# Minibinder mutants against a Planctomycetota thioredoxin-like protein

The target is a thioredoxin-like fold domain-containing protein from Planctomycetota.

Target sequence: MEVQIFGRQNCGKCSSIKHKVEHLIQKLGLGTAATMAFFDMDTADGMAEGAFYDVHEIPTTIIKENGRDLVRWDGEVPDVLELSRYFAAERQAGPARVENAC

Starting binder: SLPDMFKEALRQEAKKGDVDSLTALMERINDKYRVIFRGLEAEYFGLVDAGASKGAIEKARQAQIKNKQDLAAVLQVWLDEAAAIREAQANN

Predicted starting complex, target first:
């Protein structure tokens, strides 16, 4: 799973998204199963990536699975509960987890 | 080469000293590279879905990377020329 964040260096919303994603990856133990990439829209490389995916607003967050778009948020900070569902689904990769009843 | 043609077009447009016209040209260049990217991405996913050889899939991946590198190089010329126009206007 790859998380692409399109933004700028001095962007508070972009920092908020980065921190939320980093926290979820750490909390759910997804250190090798999920990656985060930040694309600086003030650089040629960031702009090229943004042009490919029609990024017109910052922040923009795109979650990809096997290189295909799963979900995106344009010009807004994603809700942390909504984000957590995508990361939780990646960890489980199957039917809902059944807890031991004791 | 295609990226060299676009770089030269941007340098010629920059001589007008108008950042807005230069940016409009860059946006049209972006549109052309996006169409190329969509075709390369479709080819890549088609090979993956068909279970093609690792060599064929890697070649398709490298084509996408080259397309991005070409656009990034063209965008760098736009960035540099736009900055030069703004600097010249700030100094008279």
């Amino acid at each position: 799973m790859e998380v692409q964040i399109f933004g700028r260096q001095n962007c508070g919303k972009c920092s908020s998204i980065k921190h939320k994603v980093e926290h979820l990856i750490q909390k759910l133990g997804l250190g090798t199963a999920a990656t985060m990439a930040f694309f600086d829209m003030d650089t040629a490389d960031g702009m090229a990536e943004g042009a490919f995916y029609d990024v017109h607003e910052i922040p923009t967050t795109i979650i990809k699975e096997n290189g295909r778009d799963l979900v995106r948020w344009d010009g807004e900070v994603p809700d942390v509960l909504e984000l957590s569902r995508y990361f939780a689904a990646e960890r489980q990769a199957g039917p809902a987890r059944v807890e031991n009843a004791c | 080469s295609l990226p060299d043609m676009f770089k030269e077009a941007l340098r010629q447009e920059a001589k007008k000293g108008d950042v807005d016209s230069l940016t409009a040209l860059m946006e049209r260049i972006n549109d052309k590279y996006r169409v190329i990217f969509r075709g390369l991405e479709a080819e890549y996913f088609g090979l993956v879905d068909a279970g093609a050889s690792k060599g064929a899939i890697e070649k398709a991946r490298q084509a996408q990377i080259k397309n991005k590198q070409d656009l990034a190089a063209v965008l760098q010329v736009w960035l540099d020329e736009a900055a030069a126009i703004r600097e010249a206007q700030a100094n008279n």

All structures and binding effects here are a prediction model's presumably reasonable guesses, not measurements.

## N67H

What does N67H do in the binder's third helix?

Prediction: It is expected to help, and the mutant becomes the parent. Asparagine only grazes target F52, whereas histidine packs against it, probably because its ring offers a broader surface.

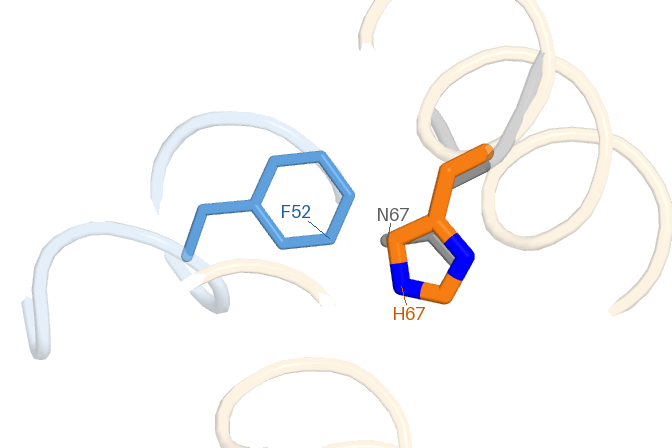
N67H beside target F52, with the old side chain gray, the new one orange and target residues blue. Only one of the repeated predictions is pictured each time, with dashes for its possible hydrogen bonds; the text follows the consensus of the predictions, so the two can differ.

## Y33W, L75A, L79I

How do Y33W in helix 2 and L75A and L79I in helix 3 fare?

Prediction: The modelled interaction gets much weaker, so the parent stays. W33 packs more closely on target F52, but A75 loses target M47 and A48, and I79 trades M47 for T43. Thinner hydrophobic cover may be responsible, although binder M26 now reaches M47.

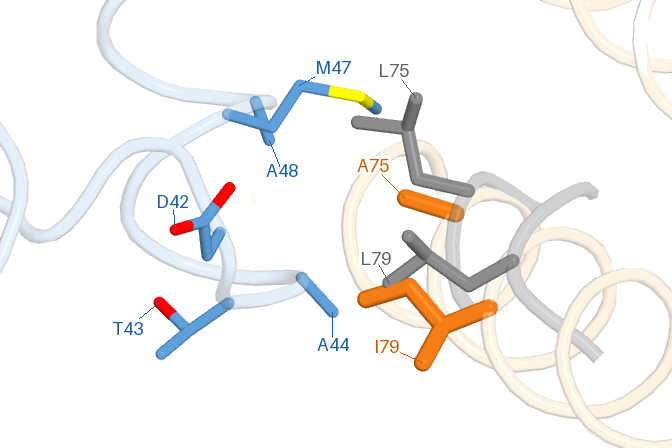
L79I and L75A near target T43, A44, M47 and A48.

## R38K

Does R38K in helix 2 matter?

Prediction: Modelled binding is essentially unchanged, and the parent is kept. Arginine's salt bridge to target D54 disappears and lysine merely brushes F52 and Y53, suggesting that this bridge is dispensable.

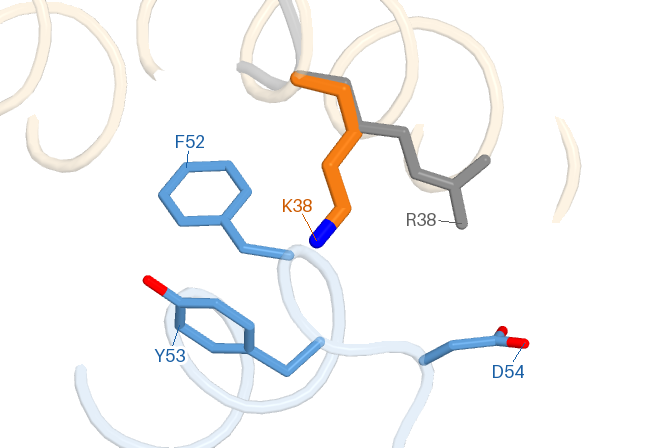
R38K near target F52, Y53 and D54.

## R34Y, F37W, L71E

What follows from R34Y and F37W in helix 2 with L71E in helix 3?

Prediction: The mutant is far less likely to bind, by the model, and is dropped. It has no reliable placement on the target. In the parent, all three positions touch target F52, and R34 pairs with target D54. Lost charge pairing, crowding or an acid replacing a hydrophobic contact could each contribute.

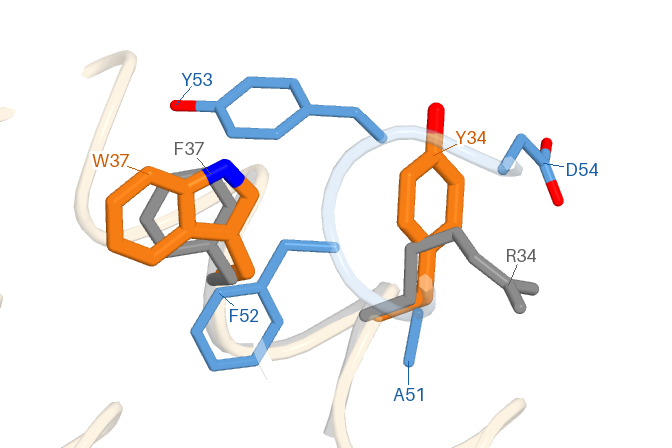
R34Y and F37W laid onto the parent's pose near target A51, F52, Y53 and D54.

## M26K

What about M26K in helix 2?

Prediction: This mutation is predicted to improve binding and is carried forward. Neither residue contacts the target consistently. Binder L79 gains target T43 while binder K68 loses packing on target E49, which does not clearly explain the result.

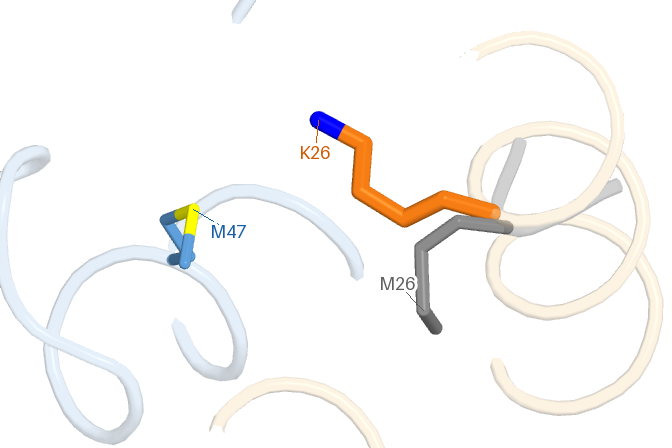
M26K near target M47.

## F37I

What does F37I change in helix 2?

Prediction: It is expected to hurt greatly and is discarded. Phenylalanine packs on target F52 and Y53, isoleucine only on F52. Binder H67 and L71 also lose F52, though E41 gains it. The flat ring probably organizes this patch better than a branched side chain.

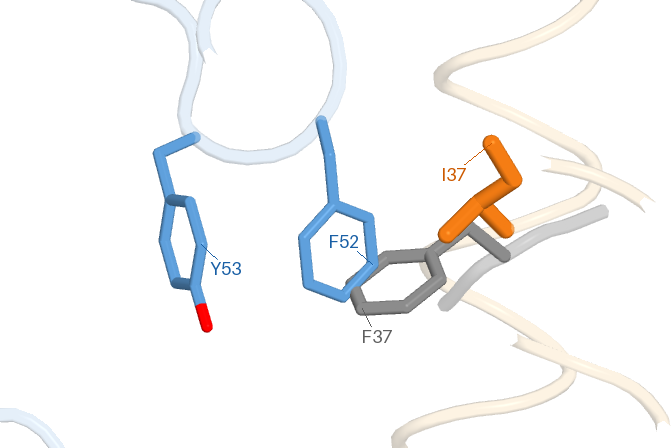
F37I beside target F52 and Y53.

## N30T, R38K, E41R

How does helix 2 respond to N30T, R38K and E41R?

Prediction: The modelled interaction gets stronger, making this mutant the parent. Where E41 skimmed target Y53 and G67, R41 packs on F52 and hydrogen-bonds to its backbone. T30 loosens contact with target A51, and position 38 has no lasting contact before or after. Binder R34 shifts its hydrogen bond from target A51 to V55. Arginine at 41 plausibly suits this acidic surface, but its contribution is not isolated.

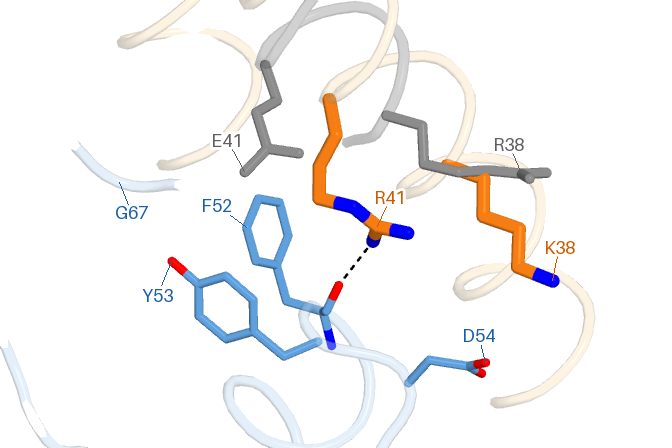
E41R and R38K near target F52, Y53, D54 and G67.

## T30M

Does T30M in helix 2 make a difference?

Prediction: Expected binding stays about level, so T30 remains. Threonine grazes target A51, and the longer methionine adds only a light touch on M47, apparently too little to matter.

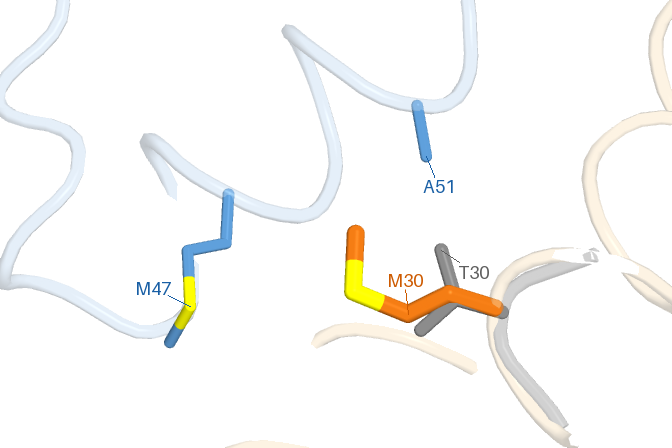
T30M near target M47 and A51.

## F37R, D49Y, K68V

What comes of F37R and D49Y in helix 2 with K68V in helix 3?

Prediction: They are predicted to impair binding severely and are not retained. R37 loses target A51 but gains a salt bridge to D54 and a hydrogen bond to the F52 backbone, a bond binder R41 loses. Y49 and V68 give up salt bridges to target R68 and E49, respectively. The new pairing apparently cannot compensate.

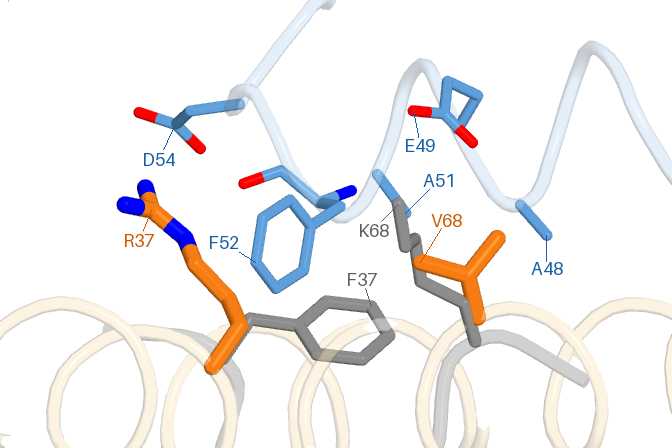
K68V and F37R near target A48, E49, F52 and D54.

## K26R

What happens with K26R in helix 2?

Prediction: The model sees little change in binding, and K26 stays. Both residues are long and positive, and both only brush target M47.

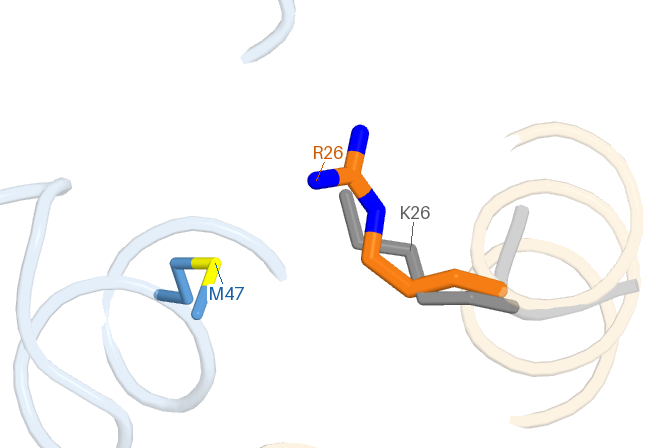
K26R near target M47.

## A72D

What is the effect of A72D in helix 3?

Prediction: Binding becomes much less likely, by the model, so alanine is kept. It sits lightly against target A44, D45 and A48, whereas aspartate presses a negative charge against D45. Repulsion is the likely cause, and binder R34 also loses target V55 and H56.

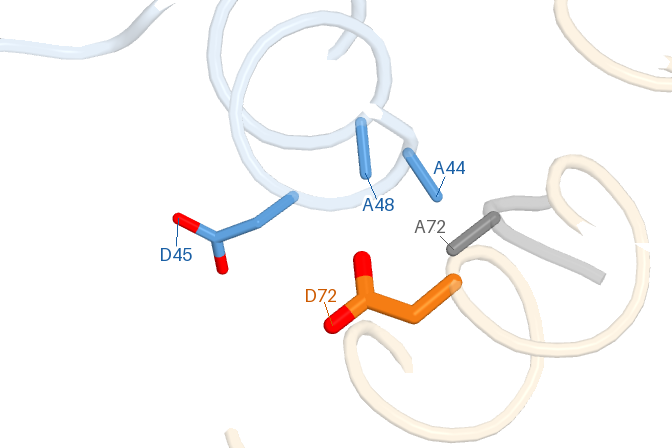
A72D beside target A44, D45 and A48.

## K26W, D49W, L75I

How do K26W and D49W in helix 2 combine with L75I in helix 3?

Prediction: Together they are expected to hurt, and the parent stands. Neither tryptophan finds a steady contact, and the salt bridge from D49 to target R68 is gone. I75 retains leucine's partners, target A44, M47 and A48, but binder L79 loses T43 and M47. Either loss could matter.

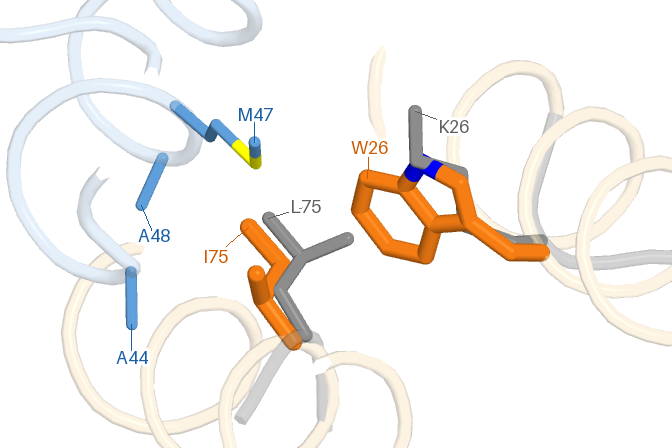
L75I and K26W near target A44, M47 and A48.

## K68V

What does K68V in helix 3 do alone?

Prediction: The modelled interaction weakens sharply, and lysine stays. Valine packs on target A48 and F52 but cannot form lysine's salt bridge with target E49. Binder R41 also loses its hydrogen bond to F52. This mutation could by itself account for the earlier setback with F37R and D49Y.

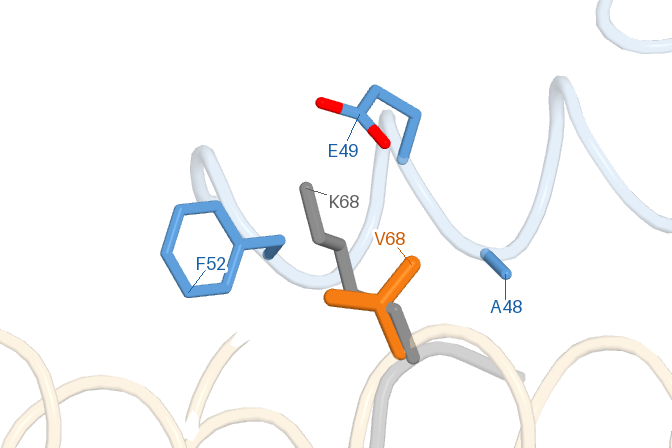
K68V near target A48, E49 and F52.

## F45L, D49N, L79Q

What results from F45L and D49N in helix 2 with L79Q in helix 3?

Prediction: They are predicted to impair binding greatly and are set aside. L45 still packs on target G67 and R68, but neutral N49 loses the R68 salt bridge. Q79 exchanges packing on target T43, A44 and M47 for a hydrogen bond to the D42 backbone, probably a poor trade at a hydrophobic patch.

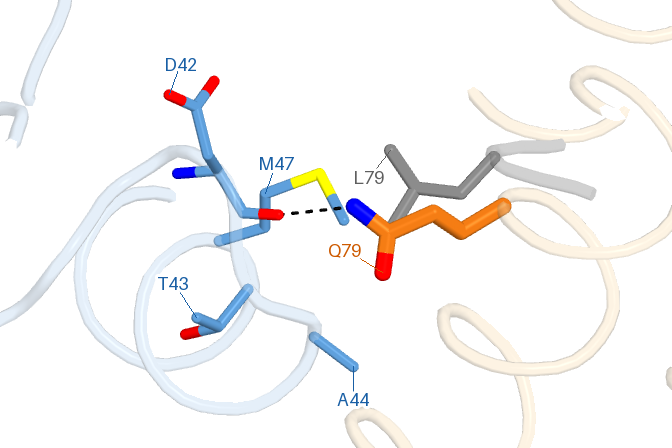
L79Q near target D42, T43, A44 and M47.

## R34D, D49R, A72E

What about R34D and D49R in helix 2 with A72E in helix 3?

Prediction: This mutant is far less likely to bind, by the model, and is not kept. No dependable pose emerges. In the parent's arrangement, D34 would face target D54, R49 target R68, and E72 target D45, so like-charge repulsion is a plausible cause.

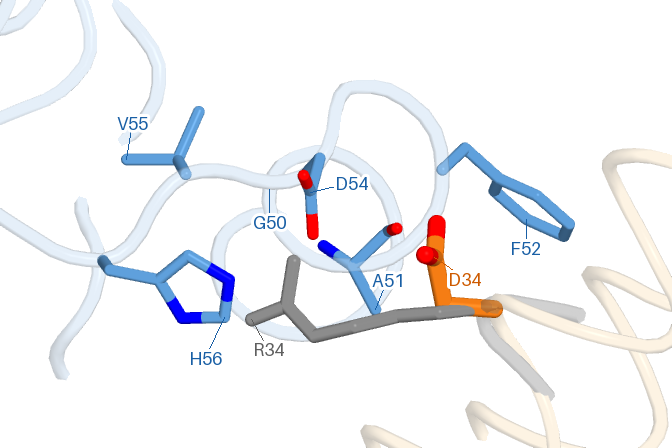
R34D near target A51, F52, D54, V55 and H56.

## F37W, K38Y, F45Y

How do F37W, K38Y and F45Y fare in helix 2?

Prediction: They are expected to hurt badly, leaving the parent in place. W37 trades target A51 for Y53, while Y38 and Y45 add hydrogen bonds to target D54 and the G67 backbone. However, binder R34 and R41 lose their bonds to the target backbone, perhaps displaced by the bulkier rings.

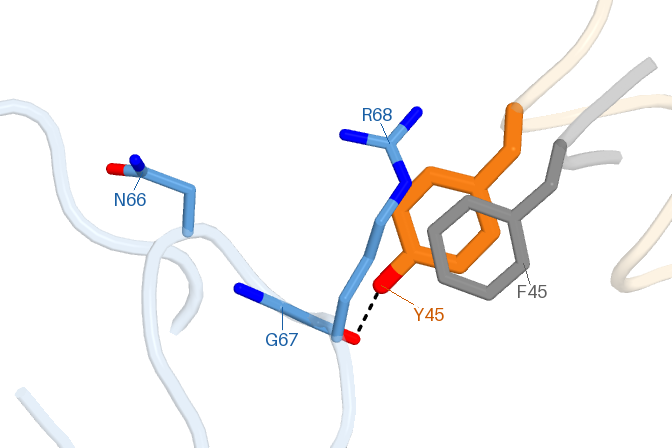
F45Y beside target N66, G67 and R68.

## The final design

The best design carries M26K, N30T, R38K, E41R and N67H. Its modelled interface is confident, and it is predicted to bind far better than the starting binder.

Final sequence: SLPDMFKEALRQEAKKGDVDSLTALKERITDKYRVIFKGLRAEYFGLVDAGASKGAIEKARQAQIKHKQDLAAVLQVWLDEAAAIREAQANN

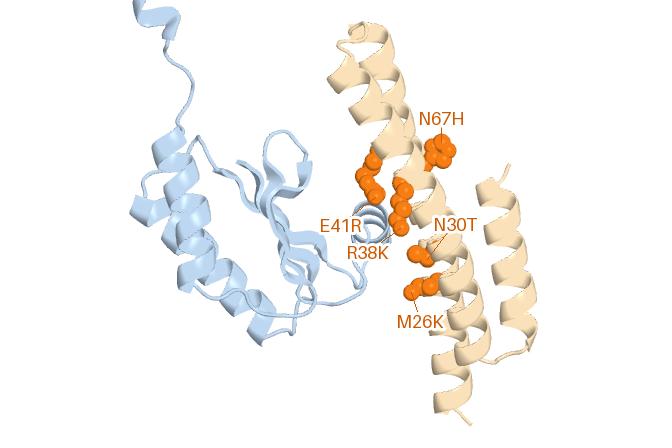
The final complex, with the target pale blue, the binder pale orange and side chains that differ from the start as orange spheres.

## What this target wants

The predictions favor close packing around target F52, with phenylalanine at binder position 37 and arginine at 41. They also favor hydrophobic cover over target A44, M47 and A48, supplied by binder L71, L75, W78 and L79. Binder F45 rests on target G67 and R68.

Charges should complement the target: binder K68 with target E49, R34 with D54, and D49 with R68. Only the first pairing is tested by a lone mutation. Binder positions 26, 30 and 38 tolerate some substitution.

The predictions argue against an acid at binder position 72, isoleucine at 37 and valine at 68. Less certainly, they disfavor small or polar replacements for L75 and L79, and new hydrogen bonds gained at the expense of established contacts.